# Interface replacements in an antibody Fv against a head-tail adaptor protein

The target is a head-tail adaptor protein, possibly a single domain of it. The site consists mostly of strands and adjoining loops, where lysines and arginines lie among aromatic side chains. All structures and binding effects described here come from computation, not measurement.

Target sequence: MNPGKLDKRLTFQIKDDDARGPDGDPIEGYKDSFTVWGSFTFLKGRKYFEAAAANSEIQGETEIRYRADVNADMKIKYKNVIYDIISAVPTEKHTLSIMWKRGGMNG

Starting Fv: VH: EVQLQQSGPELVKPGASVKISCKASGYTFTRGDMNWVKQSHGKSLEWIGDIDPELGLVSYNQKFKARATLTVDKSSSTAYMELRSLTSEDSAVYYCVKELFDYESEELEDVWGTGTTVTVSS VL: DIVMTQSPASLAVSLGQRATISCRASKSLSGYGDNNLHWYQQKPGQPPKLLIYLVSKLQSGVPVRFSGSGSGTDFTLNIHPVEEEDVATYYCQHMTSSTVTFGSGTKLEIK

The predicted pose of the binder on its target:
Amino acid sequence: MNPGKLDKRLTFQIKDDDARGPDGDPIEGYKDSFTVWGSFTFLKGRKYFEAAAANSEIQGETEIRYRADVNADMKIKYKNVIYDIISAVPTEKHTLSIMWKRGGMNG
Amino acid sequence: EVQLQQSGPELVKPGASVKISCKASGYTFTRGDMNWVKQSHGKSLEWIGDIDPELGLVSYNQKFKARATLTVDKSSSTAYMELRSLTSEDSAVYYCVKELFDYESEELEDVWGTGTTVTVSS
Amino acid sequence: DIVMTQSPASLAVSLGQRATISCRASKSLSGYGDNNLHWYQQKPGQPPKLLIYLVSKLQSGVPVRFSGSGSGTDFTLNIHPVEEEDVATYYCQHMTSSTVTFGSGTKLEIK
Repeated sequence: MNPGKLDKRLTFQIKDDDARGPDGDPIEGYKDSFTVWGSFTFLKGRKYFEAAAANSEIQGETEIRYRADVNADMKIKYKNVIYDIISAVPTEKHTLSIMWKRGGMNG
Repeated sequence: EVQLQQSGPELVKPGASVKISCKASGYTFTRGDMNWVKQSHGKSLEWIGDIDPELGLVSYNQKFKARATLTVDKSSSTAYMELRSLTSEDSAVYYCVKELFDYESEELEDVWGTGTTVTVSS
Repeated sequence: DIVMTQSPASLAVSLGQRATISCRASKSLSGYGDNNLHWYQQKPGQPPKLLIYLVSKLQSGVPVRFSGSGSGTDFTLNIHPVEEEDVATYYCQHMTSSTVTFGSGTKLEIK
């Protein structure tokens, strides 16, 4: 993998335990946590067919510098579009390989 | 040597639109975001928005979202910013700004365009 | 939206002394990746030039008399010793994946 273009600003979101609906009821919501530089690539060609053949929901991949606080409960925001993290796996290059899919509707 | 050459000055009437170009040379056009920034004379800088030239994804400052459109033409390595429904408050210098981050060196570099002066006169 | 407030708006400093410029965010930047706070120098008739990025890292070619620090809501640019060529306006900037915000600017003059 050549992540030679970690040149996109990516914002990671965490659950917002204080999120409330119009009636004041608790709802599931997310808030921005941190922004880092990384790659942001949609799966194409062979990788796309391999994911589809495995019934995987993976639509894209991101690489950032390693950090321990990224997990599948978080989301990635890029250009106001939200993506759901499927997995986050350390690499031998001291980076984090993240697989994601386009998040739910309302974007 | 990375350069951003912008189109020339514009003199326009209120209510009109302008479309400013920003031609890039000396680097791979699809690397990094292209940003647009407004500077009124003697005033601070305002970010208008940015565009990912590879994916075409755009973010806008809410202040400008209804009136601004950012586009790119990859074949000519040119970015465009269109601003509609101009008022005298839009008289300013407009810059394109390219951000280049190098993962291996952890260095951030930005490149500012030559600037385009827009004058809105009644 | 996050507002970046700079102080002072203008500053006059003797050659060789210390200039200190503050940038305050309206919300803590910890939840927005406060390491994406940058400082720019703008001399008259020129576009801004990146000076310090990621709070404290000096851009290539920037003298070590410039330094940056801070976290949370409060960030600082220091110039020590101040030299004639430092006459400029200084801006802080914060960025996320979808938003870029500039400070109001601080004009530095030599007295």

Numbering is sequential along each chain. Each design modifies, and is compared with, the best design so far, called the reference.

## Heavy-chain D33Y and light-chain N36F/M95G

This design is a far poorer predicted binder. In the reference, heavy-chain D33 forms salt bridges with target R9 and K79, light-chain N36 hydrogen-bonds to target T35 and W37, and light-chain M95 packs against R9 and W37. The design yields no reliable pose, and the loss cannot be assigned to one replacement.

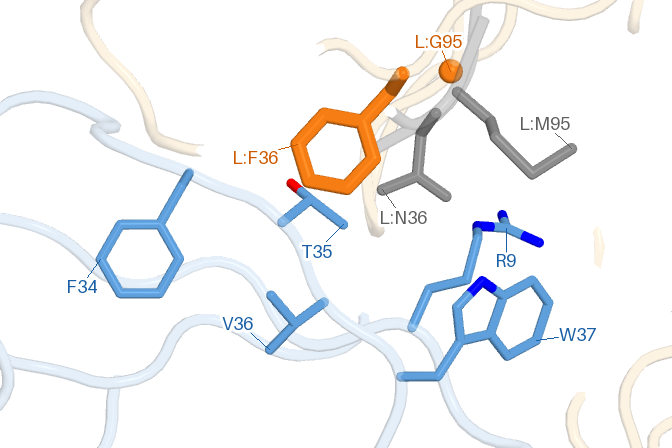
Light-chain N36F/M95G overlaid on the reference pose near target R9, T35 and W37, with old side chains gray, new ones orange and target residues blue. Here and below, any dashes link polar atoms that lie close in one sampled model; only those that persist from model to model count as bonds in the text.

## Light-chain S30T

S30T underperforms in silico. Serine and threonine alike only graze target S33 from CDR-L1, so the contacts do not explain the cost of the added methyl group.

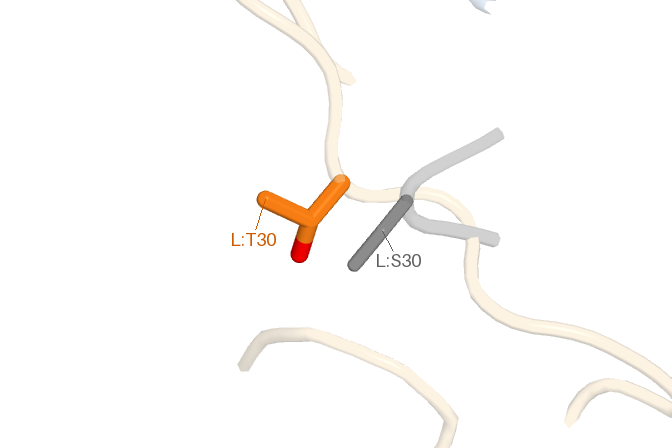
Light-chain S30T, with no target residue close enough to be drawn.

## Heavy-chain E106D

E106D leaves predicted binding about unchanged. The shorter acid in CDR-H3 keeps the salt bridge to target R65 but no longer packs against it, and heavy-chain D33 loses its bridge to target R9. Either acid appears adequate, and the reference keeps E106.

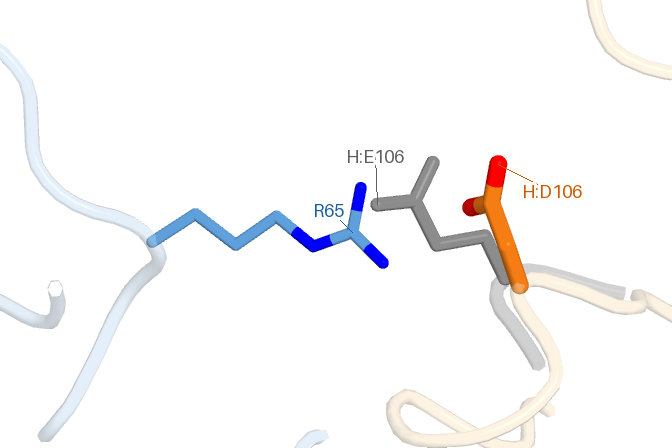
Heavy-chain E106D beside target R65.

## Heavy-chain D33N

D33N is predicted to bind more tightly and becomes the reference. In CDR-H1, salt bridges to target R9 and K79 give way to a hydrogen bond with K79, while heavy-chain Y103 loses its packing on target T95. Heavy-chain D50 and E99 already supply acids to this basic patch, so a neutral amide may ease charge crowding.

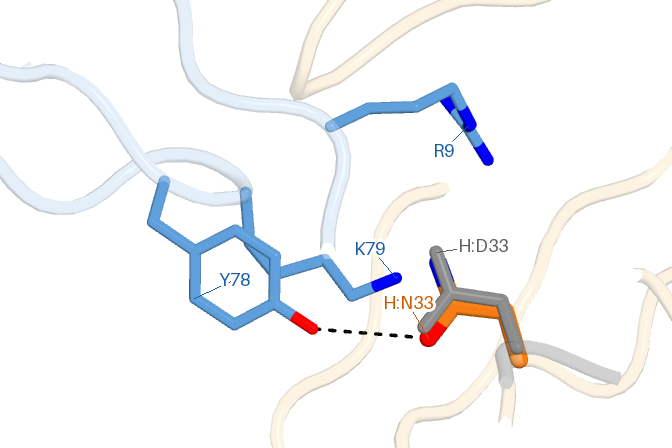
Heavy-chain D33N with target R9, Y78 and K79.

## Light-chain G31D

G31D comes out behind in the prediction. The CDR-L1 glycine has no persistent target contact, whereas the aspartate brushes target D32 and S33. Bringing two acids together may be unfavorable, as may losing glycine's backbone freedom.

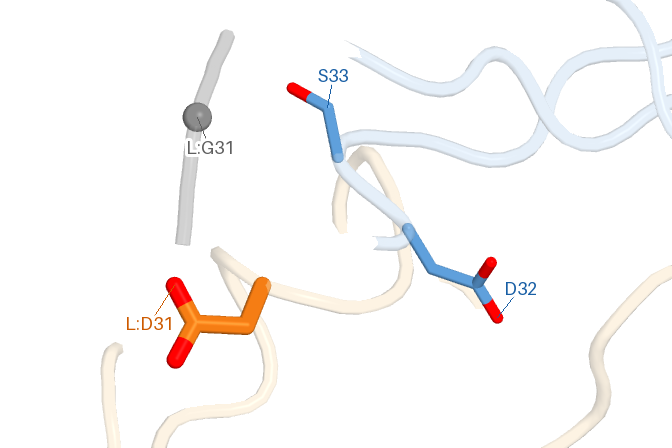
Light-chain G31D near target D32 and S33, with the old binder overlaid on the new pose.

## Heavy-chain N33Y/Y103F and light-chain S30N

The combination is predicted to destabilize the complex severely. In the reference, heavy-chain N33 hydrogen-bonds to target K79, heavy-chain Y103 packs against target W37, I64 and R65, and light-chain S30 grazes target S33 and F34. No dependable pose emerges. Both designs with heavy-chain Y33 fare badly, suggesting little room for a ring, though neither isolates it.

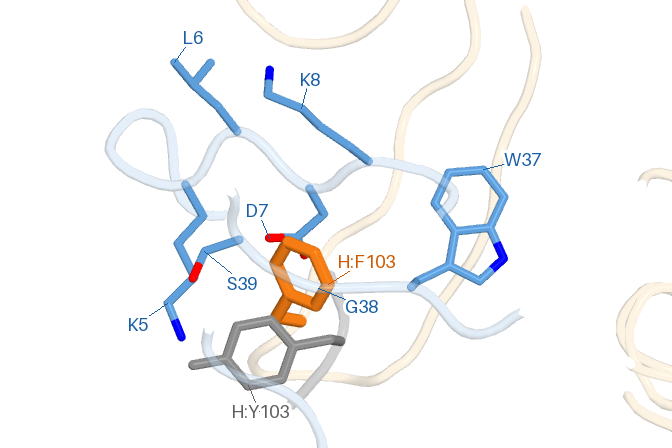
Heavy-chain Y103F overlaid on the reference pose near target L6, D7 and W37.

## Heavy-chain V58I/E109F/D110L

This design outperforms in silico and is carried forward. Position 58 in CDR-H2 only skims target K79 before and after, and CDR-H3 positions 109 and 110 make no steady target contact in either form. Elsewhere, heavy-chain R31 gains a salt bridge to target D7 while nearing the like-charged K8, and heavy-chain D52 stops packing on target Y78. The benefit may be indirect, perhaps through loop conformation, and cannot be credited to one replacement.

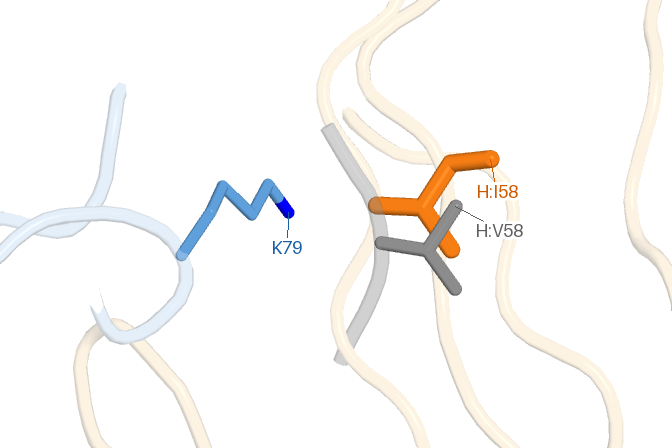
Heavy-chain V58I beside target K79.

## Heavy-chain D50E and light-chain G33P/T96D

These replacements are predicted to stabilize the complex, and all three enter the reference. Heavy-chain E50 retains the salt bridges to target R9 and K79 and adds packing against K79. Light-chain P33 grazes target W37, where glycine had no steady contact. Light-chain D96 keeps the backbone hydrogen bond to R9, although its charge lies near target D32.

Light-chain S30 also gains packing on target F34 and a backbone-to-backbone hydrogen bond with T35, and heavy-chain E99 gains packing on W37. Proline may hold CDR-L1 against the target strand, but the individual contributions are unresolved.

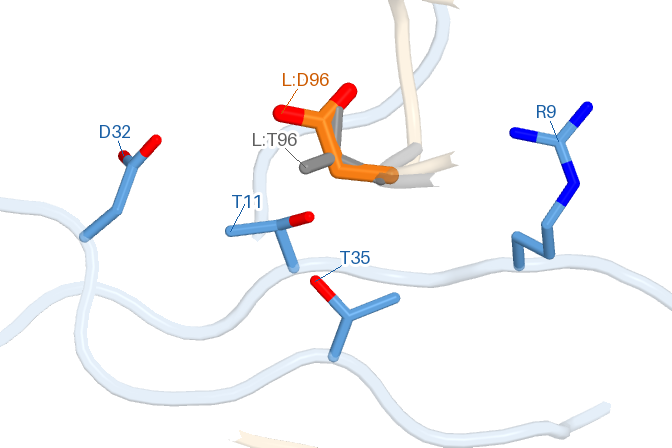
Light-chain T96D with target R9, T11, D32 and T35.

## Light-chain S97L

S97L is predicted to bind much more weakly. This CDR-L3 serine packs against target L10, T11 and Y78 and hydrogen-bonds to T11 and the backbones of K77 and K79. Leucine packs only on target D32, the pose shifts, and light-chain S30 loses its contacts with F34 and T35. The position apparently needs a small polar side chain.

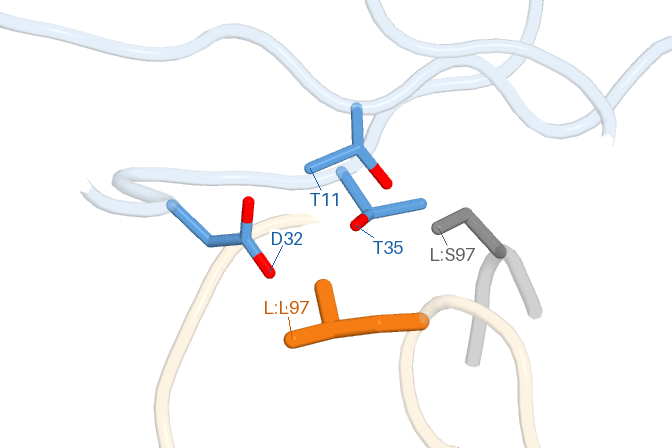
Light-chain S97L near target T11, D32 and T35, with the old binder overlaid on the new pose.

## Heavy-chain E54W and light-chain S30T/P33V

This design is a poorer predicted binder. Heavy-chain W54 forfeits the salt bridge to target K8 and finds no steady contact. Light-chain V33 packs on target V36, where proline grazed W37, but light-chain T30 loses serine's contacts with F34 and T35, and light-chain Y32 loses its backbone bond to T35. Both the lost charge pair and the weakened strand pairing could contribute.

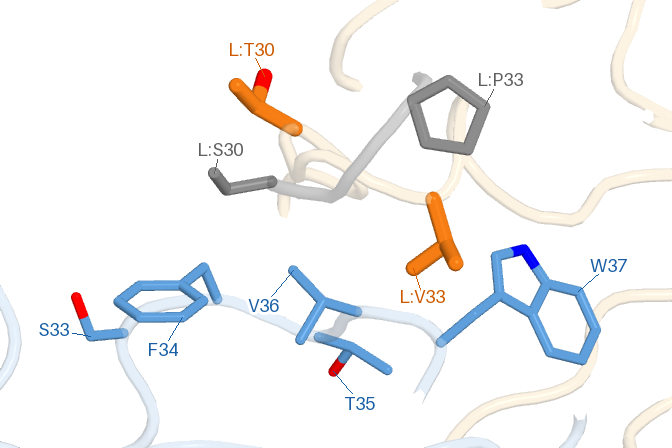
Light-chain S30T/P33V along target S33 through W37.

## Light-chain Y32M

Y32M is about level with the reference in the prediction and is not adopted. Methionine preserves the packing against target V36 and R65 but loses the hydrogen bonds to R65 and the T35 backbone, while light-chain D96 gains packing on T35. Packing may matter more here than the tyrosine hydroxyl.

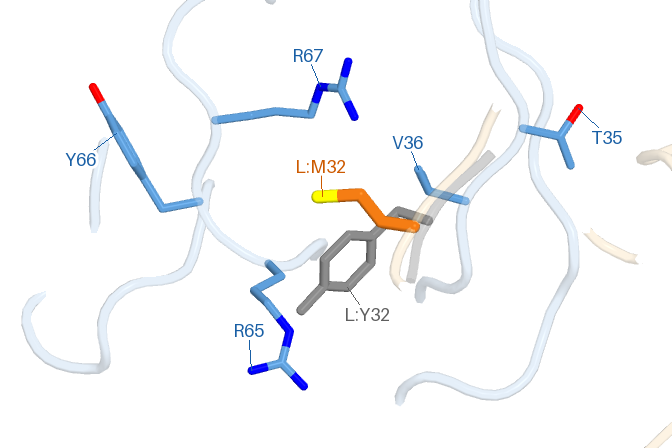
Light-chain Y32M with target T35, V36 and R65.

## Heavy-chain L57V/F101P and light-chain D96L

The design falls far behind in the prediction. In the reference, heavy-chain L57 packs against target Y78 and K79, heavy-chain F101 packs against target D7 and W37, and light-chain D96 makes a backbone hydrogen bond to target R9. The new complex cannot be placed reliably. Reduced packing and a proline within CDR-H3 are plausible causes, but neither is tested alone.

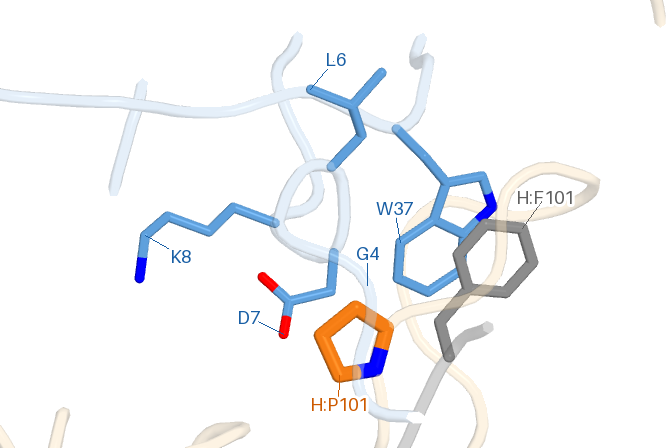
Heavy-chain F101P overlaid on the reference pose near target D7 and W37.

## Light-chain M95W

M95W underperforms by a wide margin in silico. Methionine packs against target R9 from CDR-L3, whereas tryptophan yields no trustworthy pose. The rigid indole probably does not fit a space that suits a slender, flexible side chain.

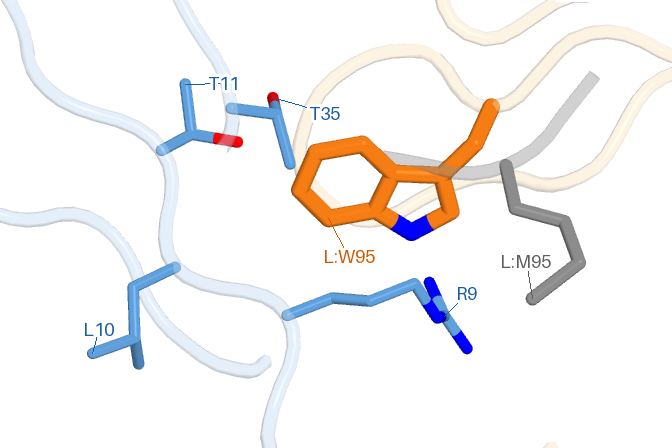
Light-chain M95W overlaid on the reference pose near target R9, L10, T11 and T35.

## Heavy-chain G32S/L55R and light-chain S97F

This combination is a much poorer predicted binder. In the reference, heavy-chain G32 grazes target D7, heavy-chain L55 packs on target K8, and light-chain S97 hydrogen-bonds to target T11, K77 and K79. No convincing pose results. Phenylalanine at 97 is a likely contributor given S97L, although arginine near K8 could also be repelled.

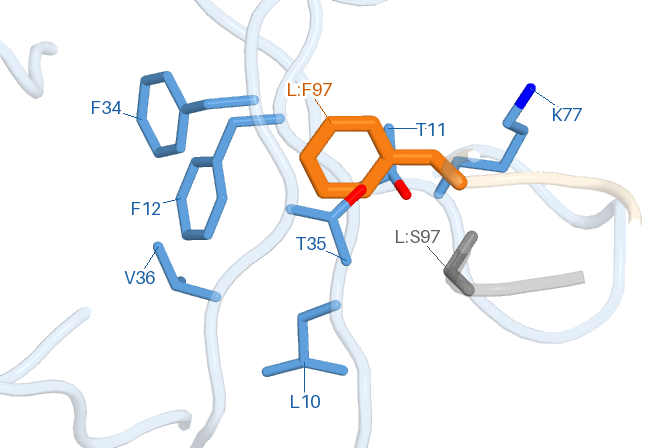
Light-chain S97F overlaid on the reference pose near target L10, T11 and K77.

## Heavy-chain E99L

E99L is predicted to bind more weakly. Leucine preserves the CDR-H3 packing against target R9 and W37 but cannot form the salt bridge to R9. Heavy-chain N33 trades its hydrogen bond to target K79 for one to Y78, and new backbone bonds to target D7 and R65 do not compensate. The charge at 99 therefore appears useful.

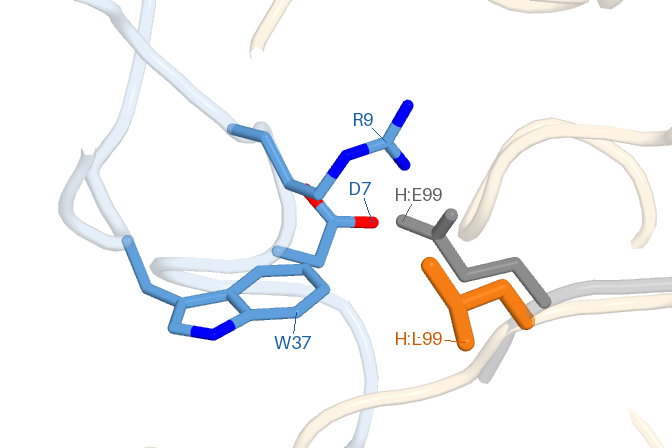
Heavy-chain E99L with target D7, R9 and W37.

## The resulting complex

The best design carries heavy-chain D33N/D50E/V58I/E109F/D110L and light-chain G33P/T96D. It is a far better predicted binder than the starting Fv, and its interface is modelled with confidence.

Best design: VH: EVQLQQSGPELVKPGASVKISCKASGYTFTRGNMNWVKQSHGKSLEWIGEIDPELGLISYNQKFKARATLTVDKSSSTAYMELRSLTSEDSAVYYCVKELFDYESEELFLVWGTGTTVTVSS VL: DIVMTQSPASLAVSLGQRATISCRASKSLSGYPDNNLHWYQQKPGQPPKLLIYLVSKLQSGVPVRFSGSGSGTDFTLNIHPVEEEDVATYYCQHMDSSTVTFGSGTKLEIK

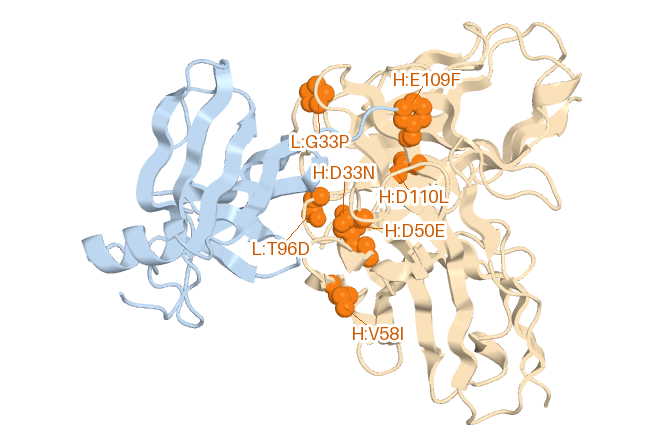
The whole complex, with the target pale blue, the binder pale orange and side chains that differ from the start as orange spheres.

## What the predictions favor

The predictions favor acids facing the target's basic residues: heavy-chain E50 at R9 and K79, E99 at R9, D52 and E54 at K8, and either acid at 106 for R65. Heavy-chain 33, however, does better as a neutral amide. Nonpolar packing comes from heavy-chain F101 and L108 on target W37, heavy-chain L57 on target Y78 and K79, and tyrosine or methionine at light-chain 32 on target V36 and R65.

On the light chain, the predictions favor a small polar S97 against target T11 and K77, a flexible M95 against target R9, and S30 paired with the target T35 backbone. They disfavor bulky side chains at light-chain 95 and 97, threonine at light-chain 30, aspartate at light-chain 31 and a nonpolar replacement for heavy-chain E99. Tyrosine at heavy-chain 33 is also suspect, though it appears only in combinations.